# Mutating a minibinder against a putative bacterial restriction endonuclease

The binder covered a surface with two parts: a helical stretch displaying histidine, tryptophan and tyrosine, and neighbouring strands where a leucine lay among charged and polar side chains. This surface belonged to a bacterial putative restriction endonuclease domain-containing protein.

Target sequence: MSESVAEKVRFSRYEDFRRWTETQPGYWILVHGEAMPSPSPSRIHQEISARLEMLLFEVVRRTGRGWVYDAPLDVKLREDTVYQPDLLVVLREHADRLRPTHIEGAPDLIIEVLSPTTAHLDLWEKRYDYAQAGVQEYWVVDPESRRVELYVREGEQFRLHASAQHSGRLRSVLLPDLEVDLETIFRDL

Starting binder, 92 residues: NIVLEKFYEFKELLRQLYELTKDPDFDENEYYDIVNQIHDVLDIVNLYDYEASRAMMKIFENLHLAINSDLLDKAYEQQIAKVDEAIEALKQ

The predicted pose of the binder on its target:
């Protein structure tokens, strides 16, 4: 934990949180009202993210289907819950969610790449919050175990749709022309 | 006590996951089904006791990381012991 003080910094409104972060070093997220720091990613994390972003650009941005963004960028799920996912897709029919300073509401697809310094519990909490907010598809990529999991929203919950470890290919349900080859994303790290 | 009932369900689901994944050629559809049932338990417990749901998530993640490794048996024993500790604490 990067913060061990007895007092916690809390916000009930995004505007107050965002203004506060302008005076702070580093990047921050808001987890059910509690401000928490975002640690810097490793080079391996960034390599995997970059490989995945190239795939998203080809499928989404180049085709005109929507937008692709990477962290840091605030995604405001609620006034008291603001995350910065590693990669996100907003489809064209949801262009109204693009705001000058942040994404308002749920992206259509999110990819999170785990890091040794990121608590796995935080990613499970994000899984719950993303599904509740309306994210349609959620990818969890673990460089340590070389596992990729694909979750698809059913109702207000994510259901594990497919997974692979070390090798194999996983195909997006939301974007059928998006296929992730595990050997390609994990090769030569 | 709904949380206590869910810990017993969780323990059984962890046993099923362990037994399935001891075979490295385990059936993927059975695996997805068990994991989704575990998520259902976690989501229900989260409604009643957030800290208990976090404890379950940590236990599940530690076992899940050991799948397809030679640490699976040890991880299972360690995590089941934590579930048993939680069950005993909830009975008090």
């Amino acid at each position: 934990m990067s913060e061990s003080v007895a007092e916690k910094v809390r916000f009930s409104r995004y505007e107050d949180f965002r203004r506060w972060t302008e005076t702070q070093p580093g990047y921050w997220i808001l987890v059910h009202g509690e401000a928490m720091p975002s640690p810097s990613p490793s080079r391996i994390h960034q390599e995997i993210s970059a490989r995945l972003e190239m795939l998203l650009f080809e499928v989404v941005r180049r085709t005109g289907r929507g937008w692709v963004y990477d962290a840091p960028l605030d995604v405001k799920l609620r006034e008291d819950t603001v995350y910065q996912p590693d990669l996100l897709v907003v489809l064209r029919e949801h262009a109204d969610r693009l705001r000058p300073t942040h994404i308002e509401g749920a992206p259509d697809l999110i990819i999170e790449v785990l890091s040794p310094t990121t608590a796995h519990l935080d990613l499970w909490e994000k899984r719950y919050d993303y599904a509740q907010a309306g994210v349609q598809e959620y990818w969890v990529v673990d460089p340590e175990s070389r596992r990729v999991e694909l979750y698809v929203r059913e109702g207000e919950q994510f259901r594990l749709h497919a997974s692979a470890q070390h090798s194999g290919r996983l195909r997006s349900v939301l974007l059928p022309d998006l296929e992730v080859d595990l050997e390609t994303i994990f090769r030569d790290l | 006590n709904i949380v206590l009932e869910k810990f017993y369900e969780f323990k059984e689901l962890l046993r099923q996951l362990y037994e399935l994944t001891k075979d490295p050629d385990f059936d993927e559809n059975e695996y997805y089904d068990i994991v989704n049932q575990i998520h259902d338990v976690l989501d229900i417990v989260n409604l009643y006791d957030y800290e208990a749901s976090r404890a379950m998530m940590k236990i599940f993640e530690n076992l899940h990381l050991a799948i397809n490794s030679d640490l699976l048996d040890k991880a299972y024993e360690q995590q089941i012991a934590k579930v048993d500790e939680a069950i005993e604490a909830l009975k008090q």

All structures and binding effects described here were computed, not measured.

At the start, binder helix 2 ran along target Arg159 and Leu160 and reached Trp124, Arg127 and Tyr128. Helix 3 met the target helix from His120 to Glu125, and the strand residues Arg147 and Glu149. Each trial mutated the running best and was compared with it. Mutations always refer to the binder, and residues numbered above 92 to the target.

## Trial 1: Asp40→Pro and Leu65→Met

Asp40→Pro with Leu65→Met ranked lower than the starting design. Asp40, in helix 2, had formed a salt bridge with target Arg159, while Leu65, in helix 3, had grazed His120 and Asp142. The variant could not be placed reliably on the target. Proline removes the charge and tends to disrupt helices, a plausible cause, although the two mutations were not separated.

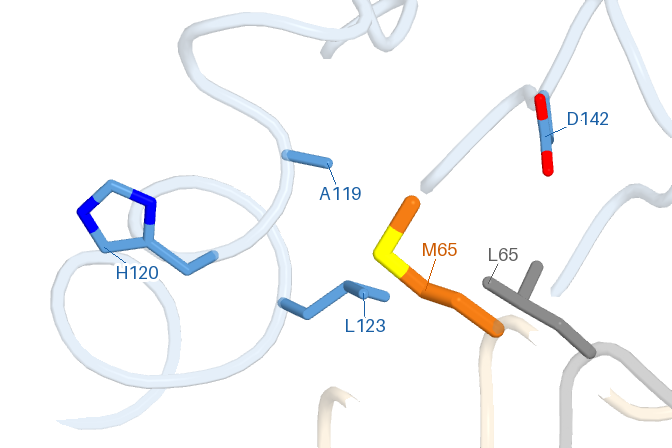
Leu65→Met near target His120 and Asp142, with the old side chain gray, the new one orange and target residues blue. These views use one predicted model apiece and draw its polar contacts as dashes; a bond that most other predictions lack is treated as absent in the text.

## Trial 2: Asn36→Glu and Leu47→Phe

Asn36→Glu and Leu47→Phe, both in helix 2, were together predicted to be deleterious. Asn36 had rested against target Arg159 and Leu160 and hydrogen-bonded to the Leu160 backbone; Leu47 had only brushed Tyr128. No dependable model of the new contacts emerged, but the longer glutamate may have fitted poorly against the strand.

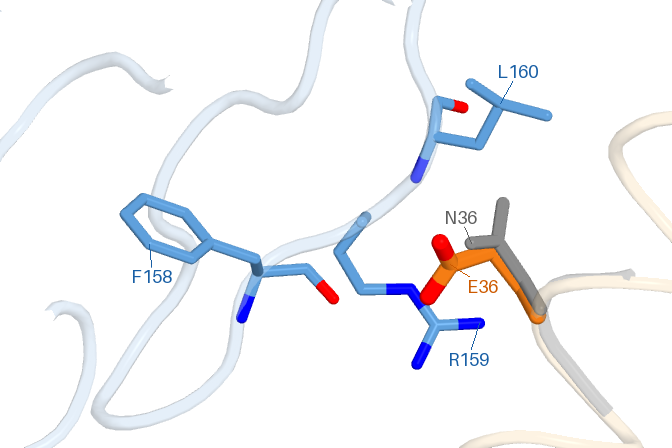
Asn36→Glu beside target Arg159 and Leu160, with the variant overlaid on the earlier design's pose.

## Trial 3: Tyr31→Ser and Asn36→Leu

With Tyr31→Ser and Asn36→Leu, the design ranked far worse. Tyr31, in helix 2, had lightly touched target Glu149, Leu160 and Ser163. The variant's placement was uncertain, but a leucine side chain cannot make asparagine's hydrogen bond, and serine lacks tyrosine's reach. Either change could have mattered.

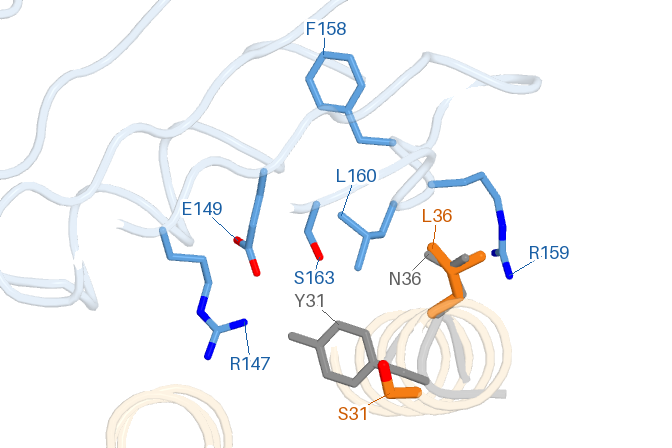
Asn36→Leu and Tyr31→Ser, superimposed on the earlier pose, near target Glu149, Arg159, Leu160 and Ser163.

## Trial 4: Tyr31→Asp and Asn36→Trp

Tyr31→Asp plus Asn36→Trp ranked far lower, again without a trustworthy pose. Aspartate may have been repelled by target Glu149, and tryptophan may have been too bulky where asparagine had approached the Leu160 backbone.

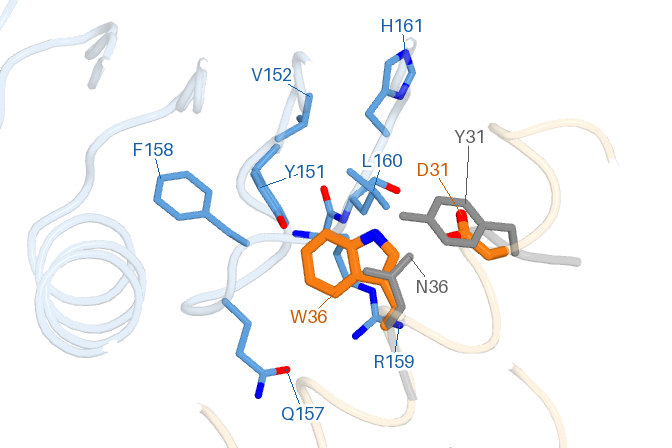
Asn36→Trp and Tyr31→Asp, laid onto the earlier pose, near target Tyr151, Arg159 and Leu160.

## Trial 5: Glu61→Leu and His64→Tyr

In helix 3, Glu61→Leu with His64→Tyr was predicted to be neutral. Leu61 kept the contact with target His120 and added Trp124. Tyr64, like the histidine, lay against Arg147 and hydrogen-bonded to Glu149, suggesting that either polar ring could serve. The starting design remained the running best.

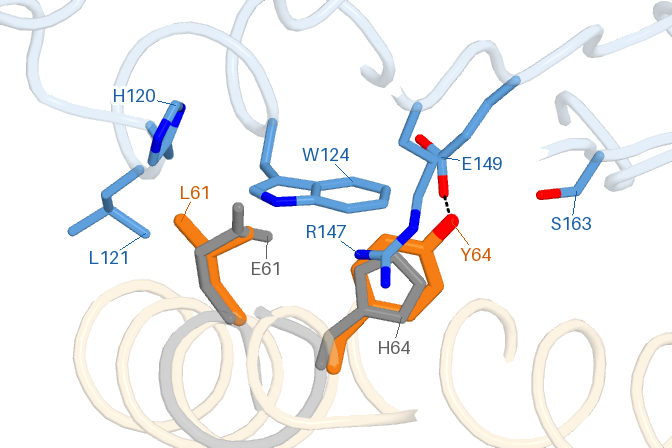
His64→Tyr and Glu61→Leu with target His120, Trp124, Arg147 and Glu149.

## Trial 6: His39→Gln and Met57→Gly

His39→Gln and Met57→Gly left the ranking about where it was. His39, in helix 2, had contacted target Trp124, Arg127 and Tyr151; glutamine kept only Trp124. In helix 3, glycine gave up most of methionine's contact with that tryptophan, and His64 left Arg147. New hydrogen bonds, from binder Tyr31 to Glu149 and binder Asn62 to His120, may have compensated. Neither mutation was kept at this point.

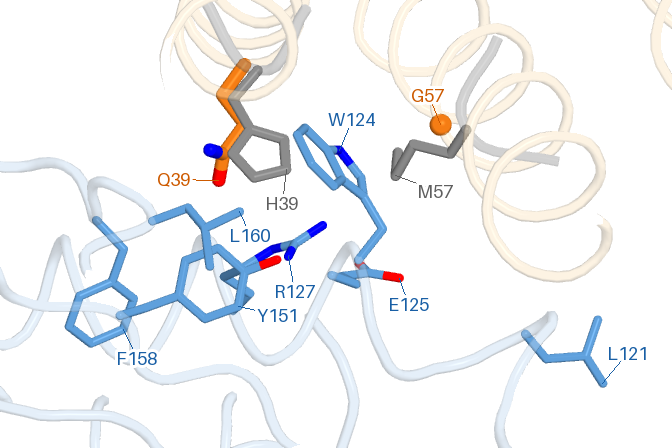
His39→Gln and Met57→Gly around target Trp124, Arg127 and Tyr151.

## Trial 7: Val35→Ala and Leu47→Gly

The variant carrying Val35→Ala and Leu47→Gly ranked worse. Val35 had made a hydrophobic contact with target Leu160, whereas Leu47 had hardly reached Tyr128. The new arrangement was unresolved, so reduced cover of Leu160 and a helix 2 loosened by glycine were only possible explanations.

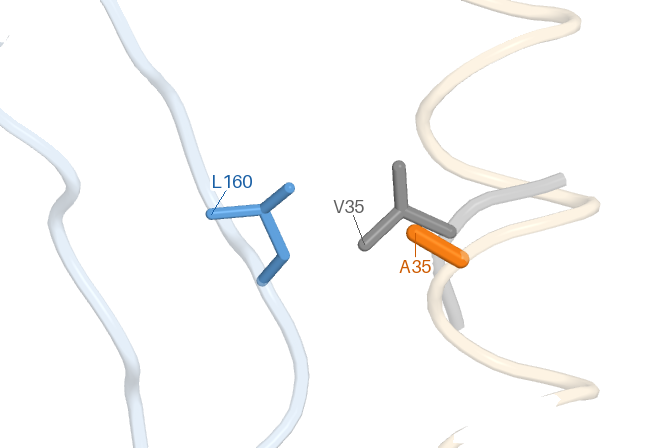
Val35→Ala beside target Leu160.

## Trial 8: Glu61→Gln

On its own, Glu61→Gln was predicted to be neutral and was not retained. The side chain exchanged its contact with target His120 for one with Leu123. Removing this negative charge while keeping a similar size apparently mattered little.

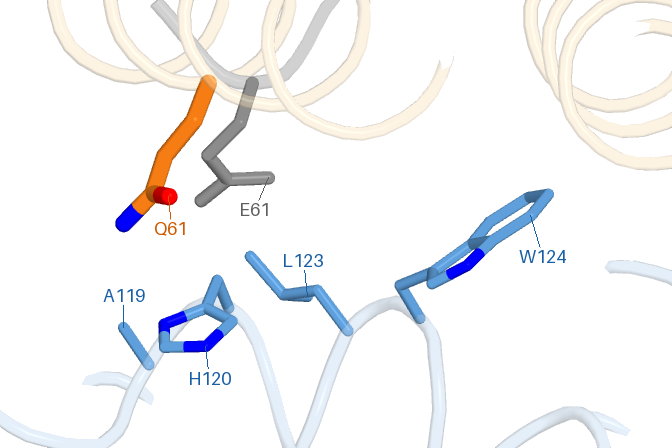
Glu61→Gln near target His120 and Leu123.

## Trial 9: Leu42→Gly and Glu61→Ala

Leu42→Gly with Glu61→Ala ranked far higher and became the running best. Leu42, in helix 2, had made no consistent target contact, and Gly42 just grazed Trp124. Ala61 nestled against both His120 and Leu123. Binder Tyr31 gained a hydrogen bond to Glu149 and contact with Leu160, and Leu65 reached Leu123, while Tyr50 and His64 lost their packing against Glu125 and Arg147, respectively.

Smaller side chains may have let the helices settle better onto the target. That would fit the lack of gain from leucine or glutamine at position 61, but neither mutation could be credited alone.

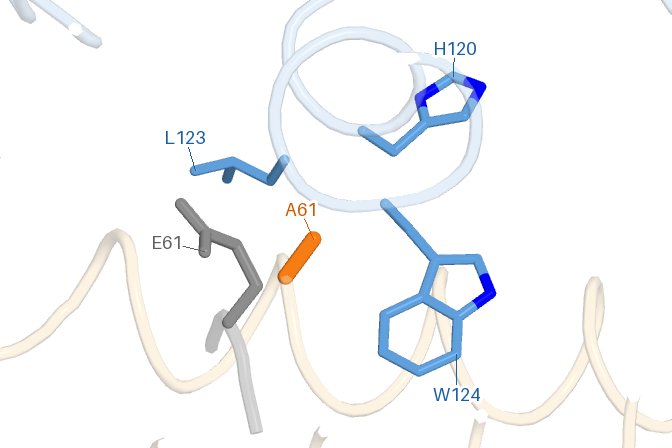
Glu61→Ala with target His120, Leu123 and Trp124.

## Trial 10: Tyr32→Ala

Tyr32→Ala was predicted to be beneficial and was carried forward. The helix 2 tyrosine had spanned target Leu160, His161 and Ala162 and hydrogen-bonded to the Ser163 backbone. Alanine kept only Leu160, and binder Leu65 lost Leu123. However, binder Phe26 now met Arg147, and Glu28 formed a salt bridge with Arg147 and a hydrogen bond with Ser163. Despite its own contacts, the large ring had perhaps held its neighbours away from the target.

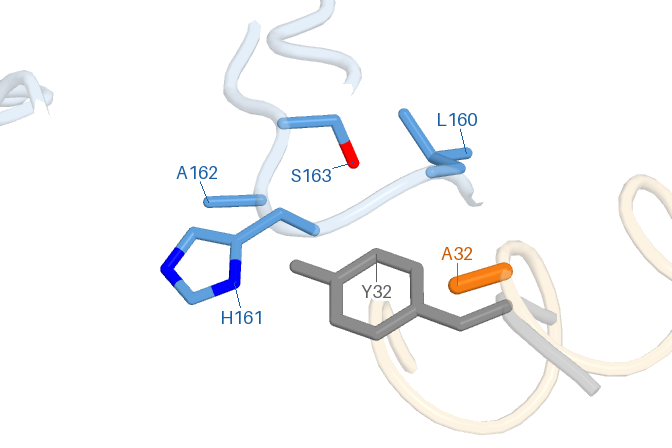
Tyr32→Ala alongside target Leu160, His161, Ala162 and Ser163.

## Trial 11: Asn36→Tyr and Ala61→Gly

Combining Asn36→Tyr with Ala61→Gly gave a design that ranked far worse. Tyr36 still touched target Arg159 but lost Leu160, including the backbone hydrogen bond. Gly61 lost His120 and scarcely reached Leu123. Both helices thus gave up contacts, and binder Lys-facing Arg54 came near the like charge of target Lys8. New contacts from binder Asp33 to Arg159 and Ile38 to Trp124 evidently did not compensate.

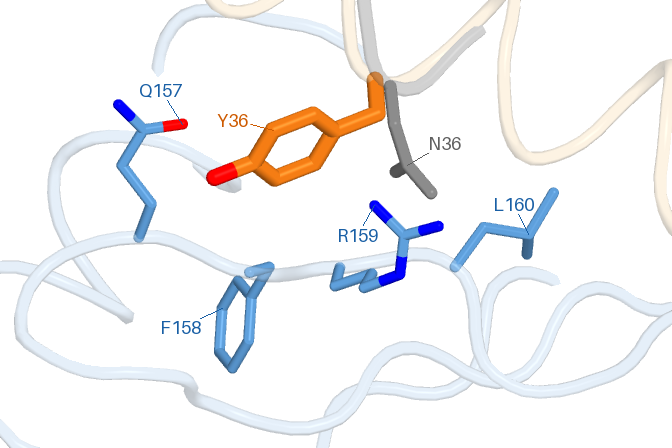
Asn36→Tyr beside target Gln157, Phe158, Arg159 and Leu160.

## Trial 12: Arg54→Lys and Asn68→Gly

Arg54→Lys and Asn68→Gly together ranked better, and both were kept. Arg54, in helix 3, had formed a salt bridge with target Glu125, whereas lysine only skimmed Trp124 and Glu125. In the loop, glycine surrendered asparagine's hydrogen bond to Gln165. These lost contacts did not explain the gain.

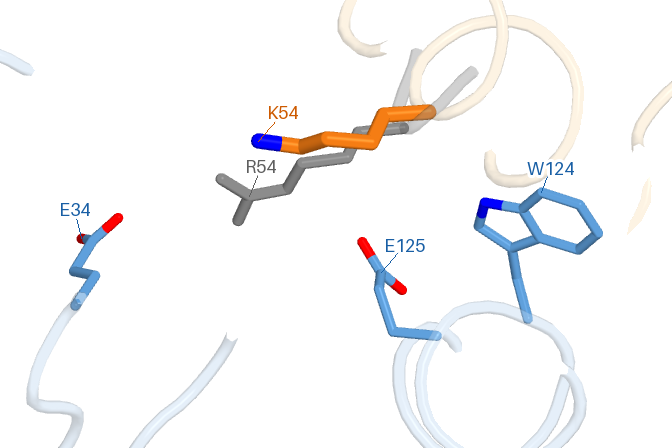
Arg54→Lys near target Glu34, Trp124 and Glu125.

## Trial 13: Ser53→Trp and Met57→Gly

Ser53→Trp paired with Met57→Gly ranked higher, giving a new running best. Ser53 had hardly touched target Trp124. Trp53 spread across target His32, Trp124, Glu125 and Tyr128, with a backbone hydrogen bond to Trp124. Gly57 largely withdrew from Trp124, but binder Ile38 and Met56 closed against it. Target Arg127 lost its salt bridge with Asp43 and gained a hydrogen bond with His39.

The broad indole probably suited this aromatic patch, and glycine, one helical turn away, may have made room for it. Met57→Gly had brought no gain with its partner in trial 6.

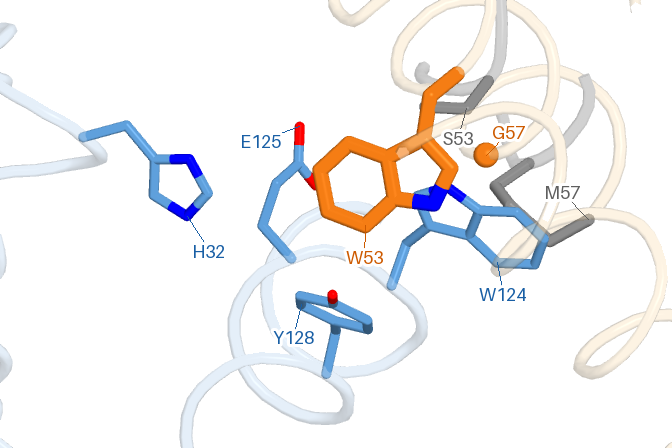
Ser53→Trp and Met57→Gly with target His32, Trp124, Glu125 and Tyr128.

## Trial 14: Ala32→Asp and Asn36→Glu

The pair Ala32→Asp and Asn36→Glu was predicted to be deleterious. Both positions kept their contacts, Asp32 added a hydrogen bond to target Ser163, and Glu36 added a salt bridge to Arg159. Only the packing of binder Glu28 against Ser163 was lost, so the contacts gave no clear reason. Stripping water from the new carboxylates may have cost more than their bonds returned.

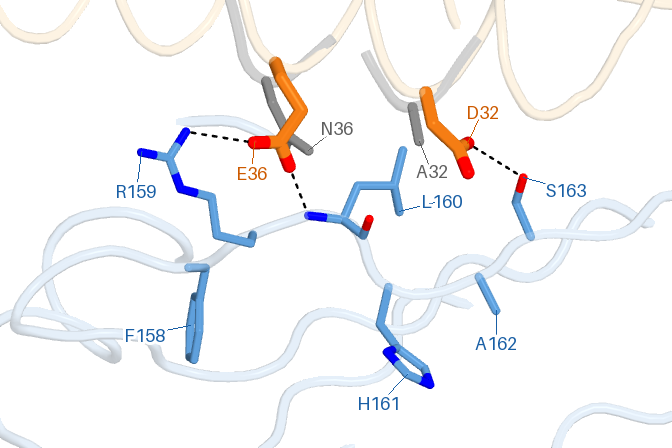
Asn36→Glu and Ala32→Asp along target Arg159, Leu160 and Ser163.

## Trial 15: Phe60→Trp

Phe60→Trp ranked level with the running best and was set aside. Either ring at this helix 3 position lay against target Trp124, while binder Ala61 lost Leu123 in the variant. Phenylalanine apparently already supplied enough aromatic surface.

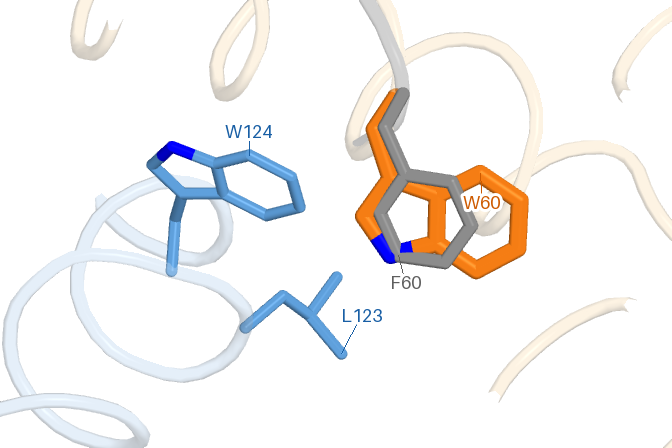
Phe60→Trp next to target Leu123 and Trp124.

## Trial 16: Phe26→His and Met56→Gln

Phe26→His with Met56→Gln was predicted to be neutral, leaving the running best in place. In the loop, His26 only brushed target Arg147 and Gln165, but binder Tyr31 gained a hydrogen bond to Arg147, perhaps offsetting the lost phenylalanine contact. Gln56 rested on Trp124 as methionine had.

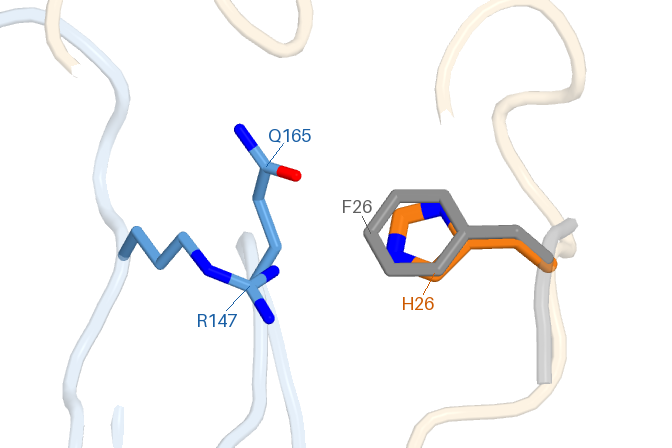
Phe26→His near target Arg147 and Gln165.

## Trial 17: Phe26→Leu and Asn36→Ser

After Phe26→Leu and Asn36→Ser, the ranking was essentially unchanged, and neither was kept. Leu26 made only glancing contact with target Arg147, as did Ser36 with Arg159 and Leu160. The hydrogen bond to the Leu160 backbone was gone, so it seemed dispensable here. Size may better explain position 36: every larger replacement had ranked lower, though always alongside another mutation.

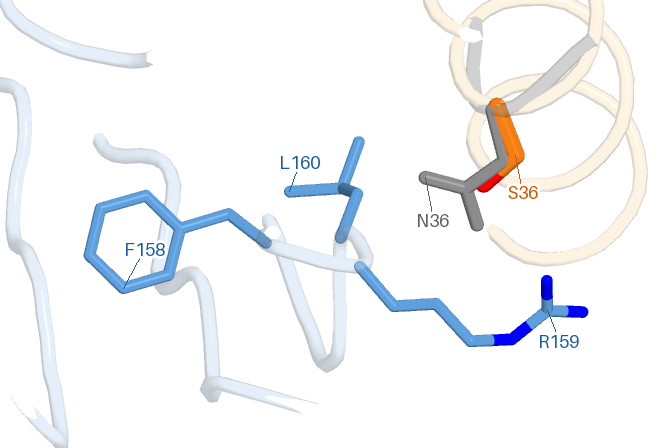
Asn36→Ser beside target Phe158, Arg159 and Leu160.

## Trial 18: Glu28→Leu and His39→Asp

Glu28→Leu plus His39→Asp ranked about the same and was not adopted. Leu28 traded polar bonds with target Arg147 and Ser163 for hydrophobic contact with Leu160 and Ala162. Asp39 replaced histidine's contacts with a salt bridge to Arg127. Binder Phe26 and Tyr31 left Arg147, while Asn29, Ala32 and Asp33 engaged Arg159, so gains and losses may have balanced.

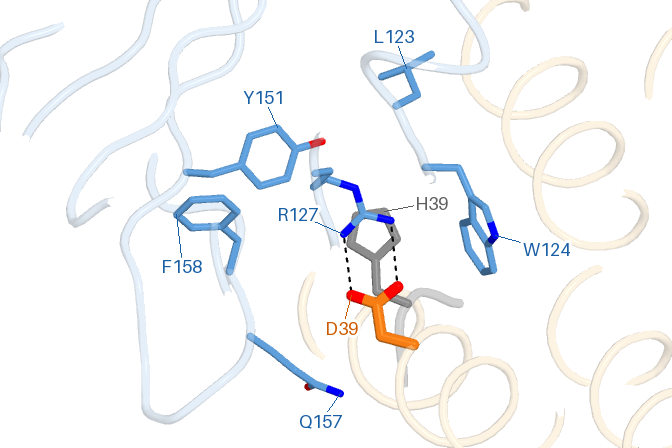
His39→Asp among target Trp124, Arg127 and Tyr151.

## The overall best design

The design from trial 13 was the overall best and ranked far higher than the start, with a confidently predicted interface. It carried Tyr32→Ala, Leu42→Gly, Ser53→Trp, Arg54→Lys, Met57→Gly, Glu61→Ala and Asn68→Gly.

Final sequence: NIVLEKFYEFKELLRQLYELTKDPDFDENEYADIVNQIHDVGDIVNLYDYEAWKAMGKIFANLHLAIGSDLLDKAYEQQIAKVDEAIEALKQ

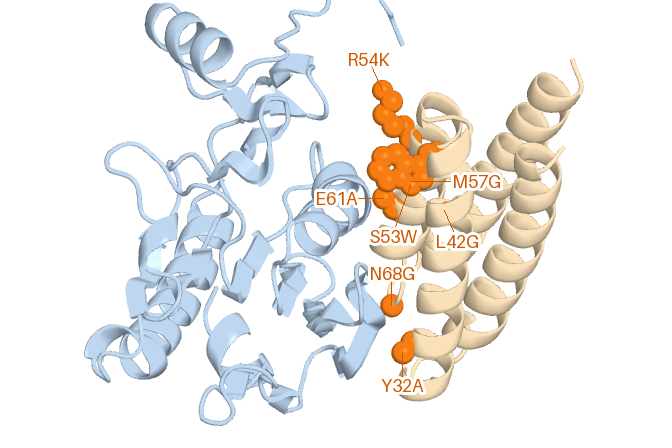
The whole final complex, with the target pale blue, the binder pale orange and side chains that differ from the start as orange spheres.

## What this target wants from a binder

The predictions favored aromatic and hydrophobic cover around target Trp124, supplied by binder Ile38, His39, Trp53, Met56 and Phe60, with Gly57 accompanying Trp53. Positions 39 and 56 also tolerated other polar side chains. Facing target His120 and Leu123, alanine at 61 was favored in combination with Gly42.

Along the strands, the predictions favored surrounding target Leu160 with binder Tyr31 and the compact Ala32, Val35 and Asn36, with serine tolerated at 36. Polar partners edged this patch: binder Glu28 for Arg147, Asp40 for Arg159 and His64 for Glu149, although 28 and 64 accepted substitutes.

On the evidence of paired mutations, the predictions argued against residues larger than asparagine at 36, serine or aspartate at 31, acids at both 32 and 36, proline at 40, glycine at 61, and trimming 35 and 47 together.